Mutating a nanobody against a Reyranella cytochrome c

A loop alanine, with only a methyl group for a side chain, was the most distinctive residue of this site on cytochrome c from Reyranella: framework, CDR2 and CDR3 residues of the starting nanobody all converged on it. All structures and changes in binding described here were predicted by computation, and none was measured.

The target sequence was: MSAAGAAYYFSAKSPPLIDPTDRRQVVLGERLYASTCASCHGASLEGQPDWRRRLPNGRLPAPPHDASGHTWHHSDADLIRVTKLGPAAYPAGHQTDMPAFEGALSDSEIAAVLAFIMSKWPEEIRARQARSNFATPR

The starting nanobody (VHH) sequence was: DVQLQESGGGLVQAGGSLRLSCAASGSVSSMILMGWWRQAPGKEREFVARIFSNGLIDLADSVKGRFTISIDSAENTLALQMNRLKPEDTAVYYCFALSGPSYWGQGTQVTVSS

The predicted pose of the binder on its target:
């Protein structure tokens, strides 16, 4: 295998942006989660009471970010998009109180918050979420 | 709703100091964060300083040791104390608040002459 071929092969397998095993990323994420997310999603990722029911204004309360919610149903890219864009990440008419964090948090800070959240999931849940990223391995 | 009004900008010589203020009308206690961003001519808006509702403070590396951010909850006022100003600090400074919606002030000009 030529050096050029080896370089091409390795460059095609980029690591994920969000890494729940990177302790520096997770520690930063924990701090930012406490400061920006916990007031709505819970200090223990538990979400708001009765989160599956719409409020009188038609909006949903903040869901859990632990395994009991549906955060892990989304790819890394979708989670980043929702965090950055808030209401603009959803179809017209969807009502949400989730802020748009773009501008307020950097891309690396958003990735850190998500890494912290994922670090709190059981391994089987992390594995299920990881399968939704990009192309499924064959 | 929140409305933000900046004041305290102006012309100052390099090495000098300015104190920016941002008066917030509405409930400051519902904020996730408040902060200052700045925009120099021809450049993208950049982060300067922020304070989170839990009291955490972040500063851009370029202003650490020179700028201090604080909030006076009794007056609903965000402040930015800017010391040892450099010509590179010349910009329009915008107050920002994030609750559910985000809010921007109209901006205040800071000009640092050499």
């Amino acid at each position: 295998m030529s050096a050029a071929g080896a370089a091409y092969y390795f460059s095609a397998k980029s690591p994920p942006l969000i890494d729940p095993t990177d302790r520096r990323q997770v520690v930063l994420g924990e701090r930012l989660y406490a400061s920006t997310c916990a007031s709505c999603h819970g200090a223990s990722l538990e979400g708001q009471p009765d989160w599956r029911r719409r409020l009188p204004n038609g909006r949903l309360p903040a869901p859990p970010h632990d395994a009991s919610g549906h955060t892990w149903h989304h790819s890394d890219a979708d989670l980043i998009r929702v965090t950055k864009l808030g209401p603009a990440a959803y179809p017209a008419g969807h009502q949400t109180d989730m802020p748009a964090f773009e501008g307020a948090l950097s891309d690396s800070e958003i990735a850190a918050v998500l890494a912290f959240i994922m670090s709190k999931w059981p391994e089987e849940i992390r594995a299920r979420q990881a399968r939704s990223n990009f192309a499924t391995p064959r | 709703d929140v409305q933000l009004q900046e004041s305290g900008g102006g012309l100052v010589q390099a090495g000098g100091s300015l104190r920016l203020s941002c008066a917030a009308s509405g409930s400051v206690s519902s904020m996730i964060l408040m902060g200052w961003w700045r925009q120099a001519p021809g450049k993208e808006r950049e982060f300067v300083a922020r304070i989170f509702s839990n009291g955490l403070i972040d500063l851009a590396d370029s202003v650490k040791g020179r700028f201090t951010i604080s909030i006076d909850s009794a007056e609903n006022t965000l402040a930015l104390q800017m010391n040892r100003l450099k010509p590179e600090d010349t910009a329009v400074y915008y107050c920002f608040a994030l609750s559910g919606p985000s809010y921007w002030g109209q901006g205040t000009q800071v000009t640092v002459s050499s």

Numbering runs sequentially along each chain, without an antibody numbering scheme, and mutations always refer to the nanobody. The alanine was the target's A104. The nanobody's W37, F96 and L98 lay against it, while its R50 hydrogen-bonded to the A104 backbone and formed a salt bridge with the target's E109. The nanobody's F52 covered a target helix at S35 and T36, its I32 spanned the target's T36 and P99, and its D58 paired with the target's R31.

The first step, I32A+L56R, ranked far worse than the starting design. The variant could not be placed reliably on the target, so its contacts were unknown. Alanine shortened the CDR1 side chain that had reached the target's T36 and P99, and arginine replaced a CDR2 leucine resting against the target's positive R31. Lost packing and charge repulsion were both plausible causes.

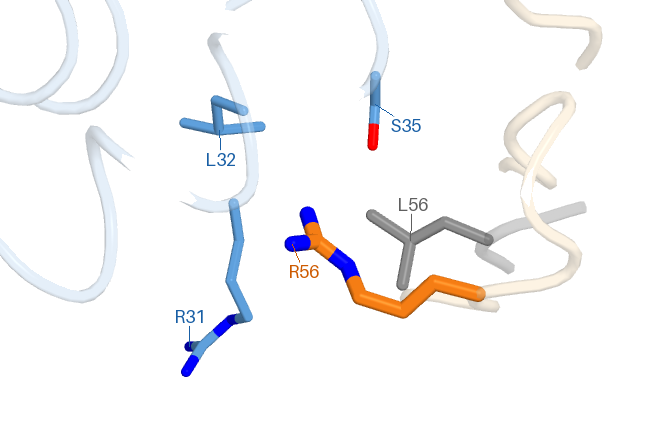
L56R near the target's R31, L32 and S35, with the old side chain gray, the new one orange and target residues blue. Here and below, any dashes link polar atoms that lie close in one sampled model; some don't hold up in repeat predictions, and the text doesn't count them.

F96W, in CDR3, was predicted to destabilize the complex severely. Phenylalanine had sat against the target's A104, whereas tryptophan yielded no dependable binding geometry. Since this was a single mutation, it suggested that the space beside the alanine could not take a larger ring system.

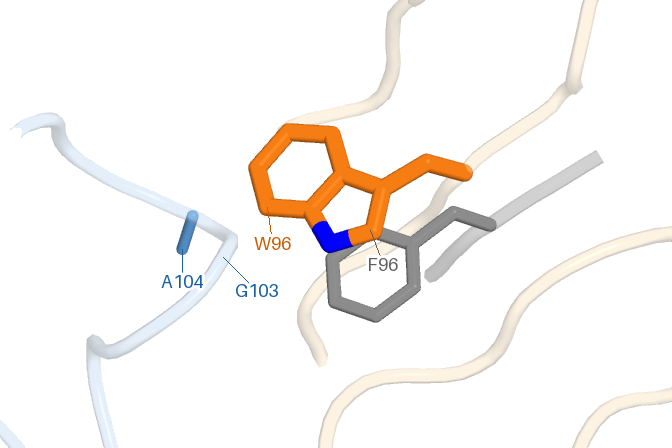
F96W beside the target's G103 and A104.

With I32F+R50N+F52G, computed binding fell sharply, and the nanobody's position became uncertain. The mutations put a bulky ring where isoleucine had met the target's T36 and P99, removed the charge facing its E109, and stripped away the side chain covering its S35 and T36. Any of these could have been responsible.

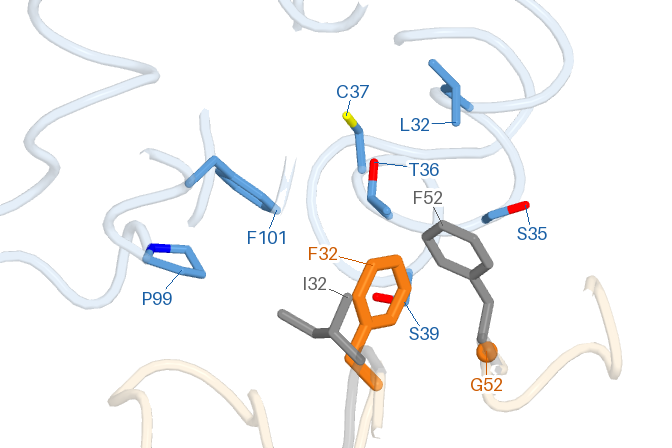
I32F and F52G laid onto the earlier pose, near the target's L32, S35, T36, P99 and F101.

I32S+R50N+G100D was far inferior by the score and gave no trustworthy model of the complex. Serine offered little nonpolar surface to the target's P99, and asparagine, short and neutral, could not reproduce arginine's salt bridge to the target's E109. Aspartate added a negative charge where a CDR3 glycine had only grazed the proline.

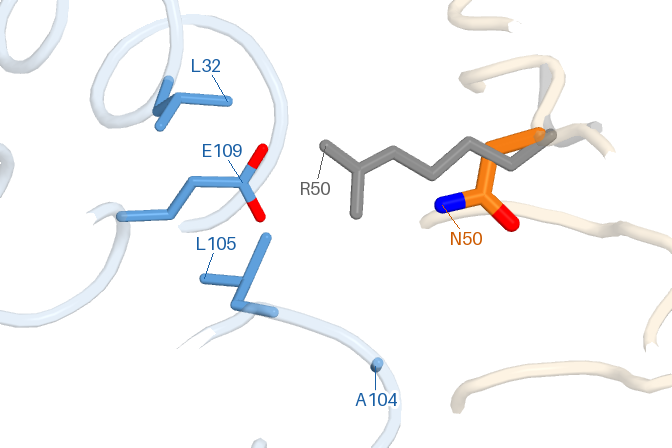
R50N laid onto the earlier pose, with the target's L32, A104, L105 and E109.

The modelled interface deteriorated badly with L33V+F52V+G100E, leaving no clear arrangement to inspect. The nanobody's L33 and G100 had only brushed the target, at A104 and P99 respectively, while its F52 had lain across the helix. Losing that ring was a reasonable suspect, though the step did not isolate it.

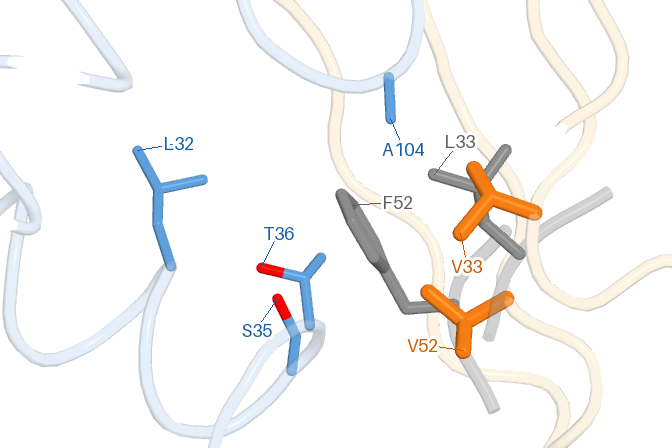
F52V and L33V near the target's L32, S35, T36 and A104.

L33M+R50V also ranked far worse, again without a reliable placement. Methionine kept nonpolar character at a slight contact with the target's A104. Valine was the more drastic substitution, since its side chain could neither hydrogen-bond to that alanine's backbone nor pair with the target's E109.

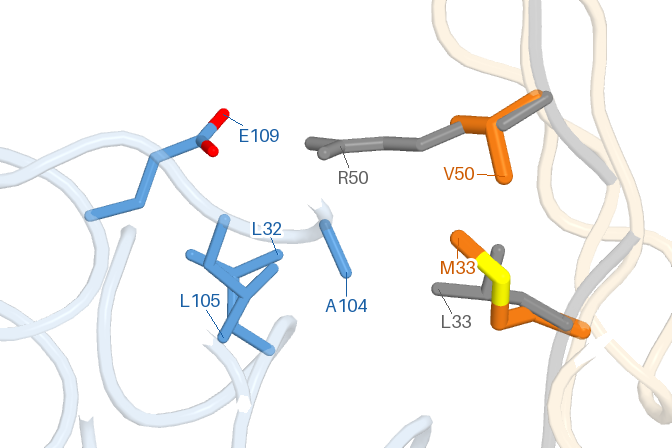
R50V and L33M laid onto the earlier pose, with the target's L32, A104, L105 and E109.

For L33Y+F52Y+S99N, predicted binding went down steeply and the geometry was unresolved. The tyrosines added bulk and hydroxyl groups near the target's A104 and its helix at S35 and T36, so crowding was possible. The nanobody's S99 had made no consistent contact.

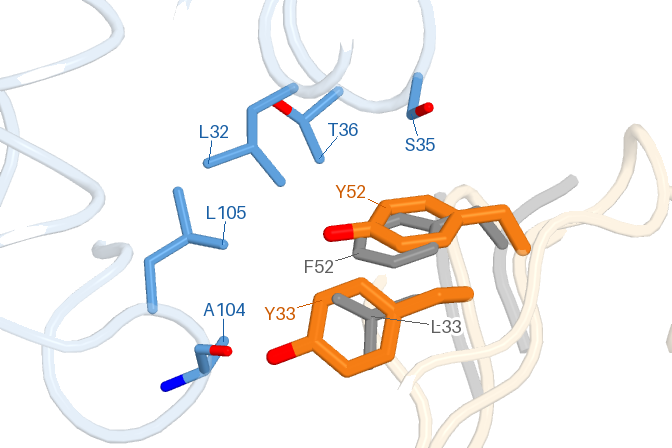
F52Y and L33Y laid onto the earlier pose, near the target's L32, S35, T36, A104 and L105.

I32A+F52N was predicted to destabilize the complex greatly, and no credible pose emerged. Both original side chains had touched the target's T36. Making one smaller and the other polar probably left that stretch poorly covered. The starting nanobody remained the best design so far.

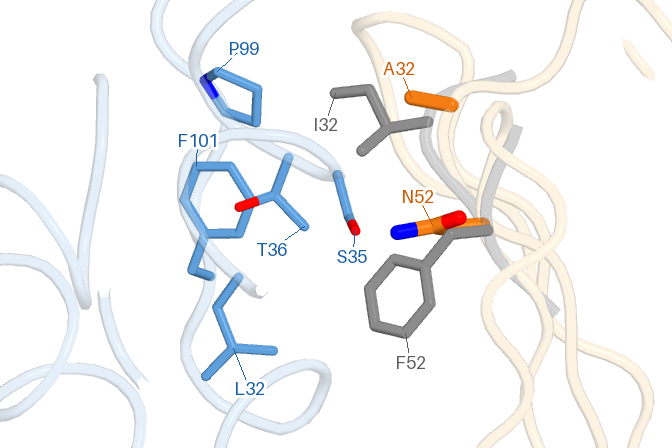
F52N and I32A laid onto the earlier pose, near the target's L32, S35, T36, P99 and F101.

S102K ranked better and was carried forward. The CDR3 serine had made no lasting contact, but lysine lay against the target's A100 and hydrogen-bonded to the backbone of its E102. The gain probably came from reach, as lysine carries a hydrogen-bond donor at the end of a long, flexible chain. Although E102 is acidic, the modelled bond involved its main chain and was not a salt bridge.

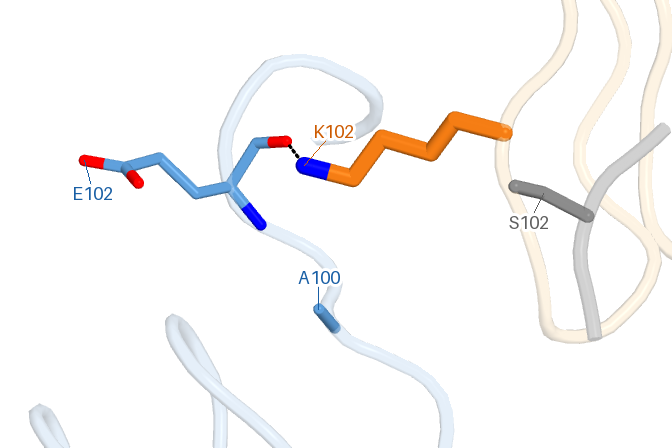
S102K with the target's A100 and E102.

Adding N54F+G100W to this design made it far inferior by the score, with no dependable pose. The CDR2 asparagine had touched and hydrogen-bonded to the target's S35, and a phenylalanine side chain could not keep that bond. Tryptophan introduced considerable bulk where glycine had skimmed the target's P99 and A100. Their effects could not be separated.

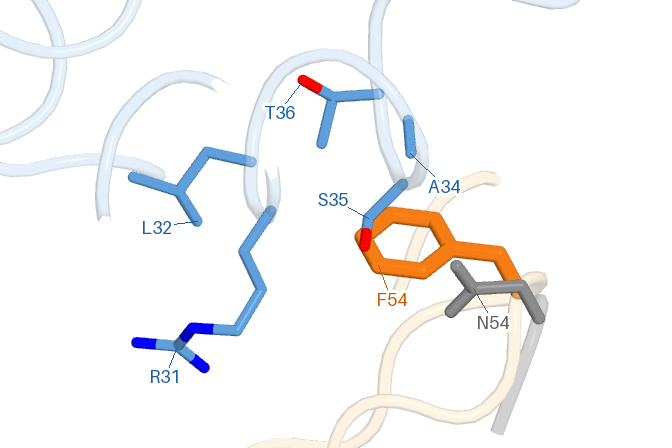
N54F laid onto the earlier pose, beside the target's R31, L32, A34, S35 and T36.

The modelled interface improved with S53G+F96L, and both mutations were kept. The CDR2 serine's faint contact with the target's S35 disappeared, and leucine touched the target's A104 more lightly than phenylalanine had. Meanwhile the nanobody's L33 settled against A104, and its K102 lost its packing against the target's A100. A smaller residue at position 96 may have let its neighbours fit more closely, but the glycine could also have contributed.

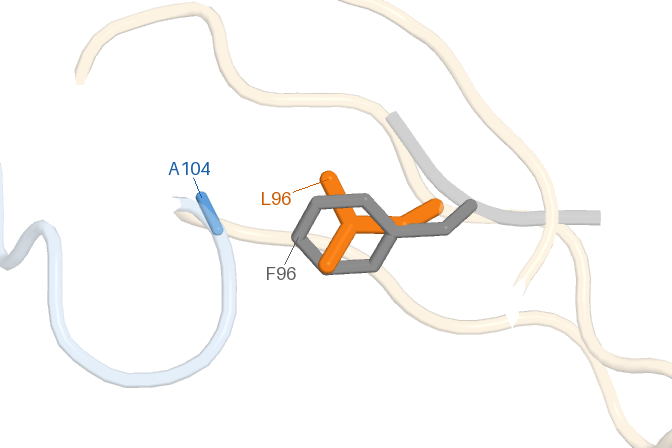
F96L next to the target's A104.

L56V+S99G+G100R raised computed binding, and this variant became the best design so far. Valine grazed the target's R31 and S35 much as leucine had by then, and the new glycine brushed the target's P99. Arginine reached the target's D97, resting against it and hydrogen-bonding to its backbone. Elsewhere, the nanobody's I32 gained contact with the target's F101, and its D58 no longer sat close to the like-charged target residue E109. The arginine was an appealing explanation, but the credit belonged to the combination.

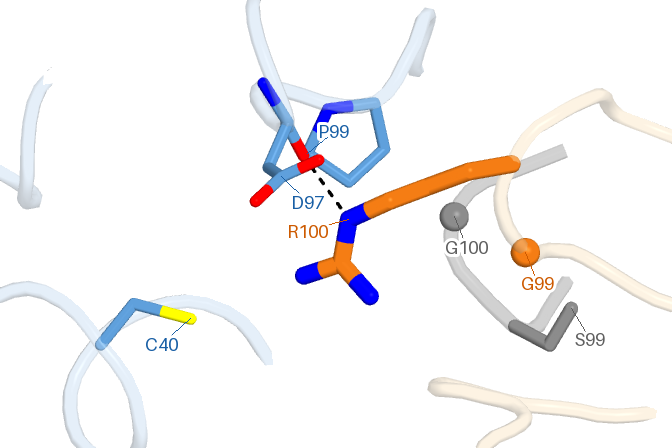
G100R and S99G near the target's C40, D97 and P99.

L98S+G99E+R100E ranked far worse than that design and could not be positioned with confidence. Serine replaced a leucine that had rested on the target's F101 and A104. The glutamates brought negative charge to a segment facing the target's P99 and acidic D97. Reduced nonpolar contact and repulsion may both have played a part.

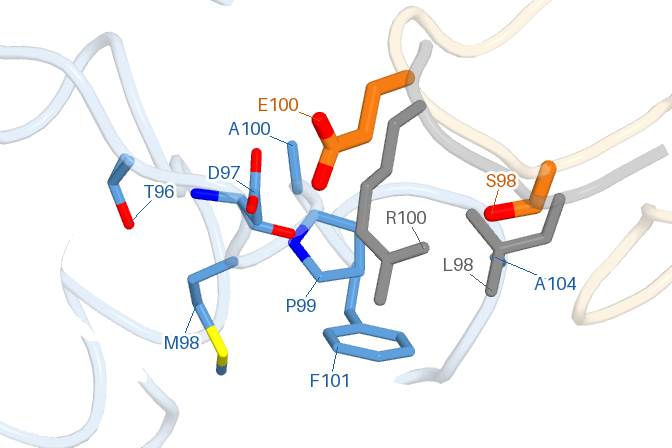
R100E and L98S near the target's D97, P99, A100, F101 and A104.

L96N was predicted to destabilize the complex strongly. In the best design so far, leucine sat snugly against the target's A104, whereas asparagine held no steady contact. The nanobody's I32 also lost the target's F101, and its W37 lost a hydrogen bond to the target's G103 backbone, although its L98 gained contact with the target's P99. Asparagine is close to leucine in size, so polarity was the likely problem. Together with the tryptophan result, this pointed to a nonpolar space of limited volume.

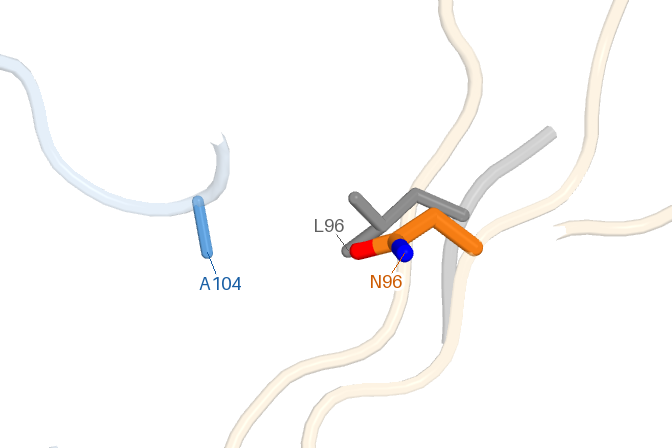
L96N next to the target's A104.

With R50H, computed binding dropped a long way. Histidine still hydrogen-bonded to the target's A104 backbone and avoided arginine's proximity to the target's positive R31, but the salt bridge to E109 became a hydrogen bond with some packing. The pose shifted too. The nanobody's W37, F47 and F52 gained contacts with the target's G103, S106 and L105 respectively, while its I32 lost the target's P99 and F101 and its L33 lost A104. A shorter, mostly neutral side chain apparently kept its polar partners only at the expense of CDR1 packing.

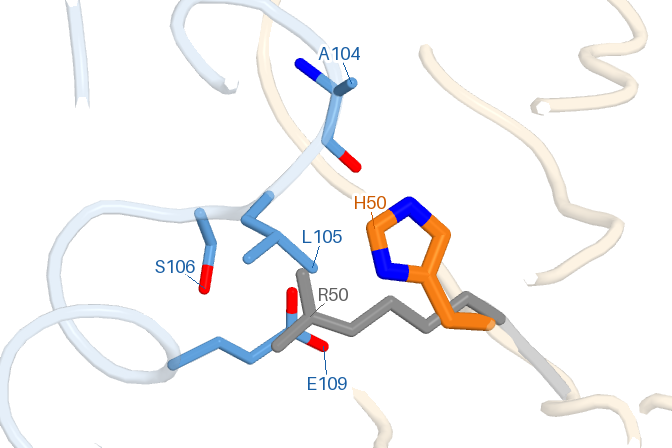
R50H with the old binder laid onto the new pose, beside the target's A104, L105, S106 and E109.

F52V+R100D was far inferior by the score. Valine still touched the target's S35 and T36 but missed its L32, which phenylalanine reached in the best design so far. Aspartate replaced arginine's contacts with the target's D97 by a close approach of like charges. The nanobody's N54 also lost its hydrogen bond to the target's S35, and a new salt bridge between the nanobody's E44 and the target's K13 evidently did not compensate.

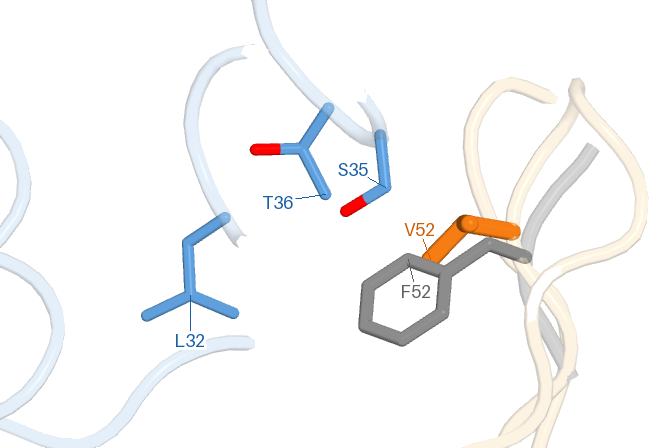
F52V near the target's L32, S35 and T36.

F52L alone ranked worse. Leucine retained the target's S35 but lost its L32 and T36, and the design fell behind even though the nanobody's R100 gained a salt bridge with the target's D97. Nonpolar character therefore seemed insufficient here, and the broad phenyl ring probably suited the helix surface better.

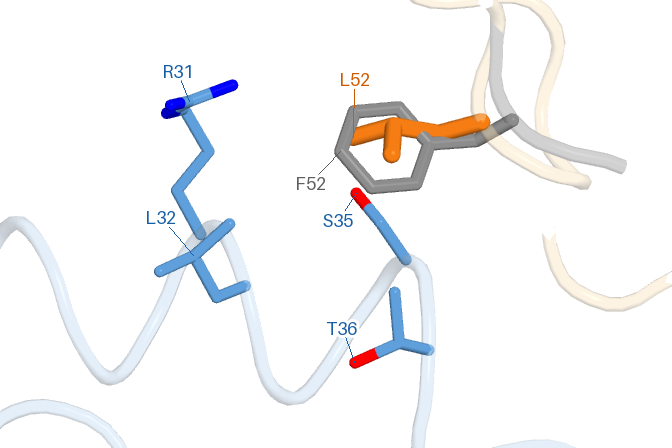
F52L beside the target's R31, L32, S35 and T36.

The modelled interface deteriorated with L98A. Leucine had spanned the target's F101 and A104, while alanine kept only a slight touch on A104. The nanobody's R100 gained contact with the target's P99, but its D58 again came close to the target's negative E109. The simplest reading was that a methyl group left this nonpolar patch underfilled.

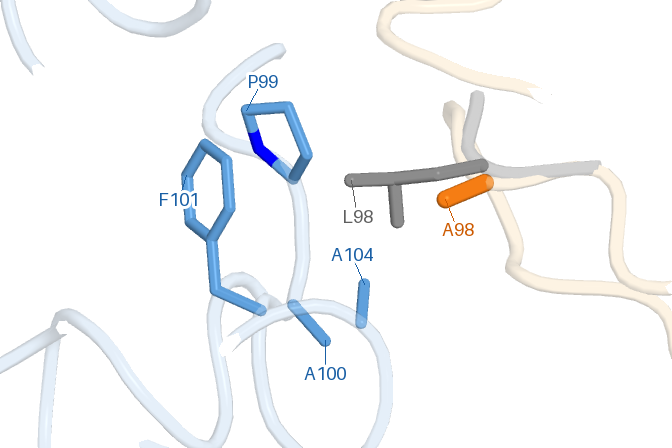
L98A near the target's P99, A100, F101 and A104.

The best design overall carried S53G+L56V+F96L+S99G+G100R+S102K. It ranked far better than the start, and its interface was predicted with moderate confidence.

Its sequence was: DVQLQESGGGLVQAGGSLRLSCAASGSVSSMILMGWWRQAPGKEREFVARIFGNGVIDLADSVKGRFTISIDSAENTLALQMNRLKPEDTAVYYCLALGRPKYWGQGTQVTVSS

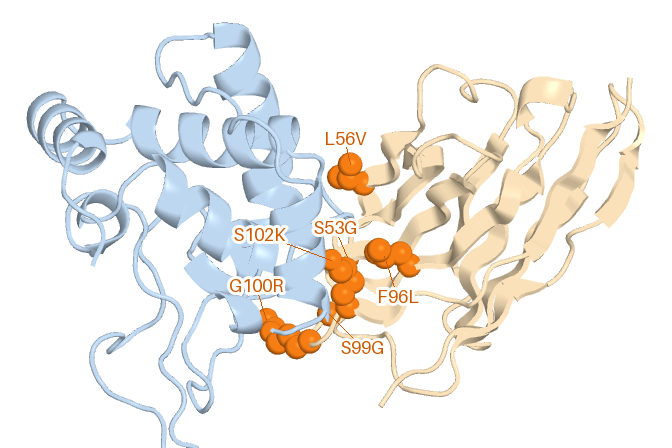
The whole final complex, with the target pale blue, the nanobody pale orange and the side chains that differ from the start as orange spheres.

The predictions favored a closely fitted nonpolar surface around the target's P99, F101 and A104, supplied by the nanobody's I32, L33, W37, L96 and L98. Leucine suited binder positions 96 and 98, while tryptophan or asparagine at 96 and alanine at 98 were disfavored. Along the target's helix, the preferred arrangement had the nanobody's F52 covering L32, S35 and T36, with its N54 hydrogen-bonded to S35.

Around that core, the predictions favored long, positive side chains. The nanobody's R50 joined the target's A104 backbone to E109, a role histidine filled poorly, and its K102 and R100 reached the target's backbone at E102 and D97 respectively. The nanobody's D58 supplied the opposite charge for the target's R31. Acidic residues at binder position 100 and replacements for I32 appeared only in poorly ranked combinations, so the case against them was less direct. The clearest things to avoid were shrinking F52 or L98, giving up R50, and putting excess bulk or a polar group at position 96.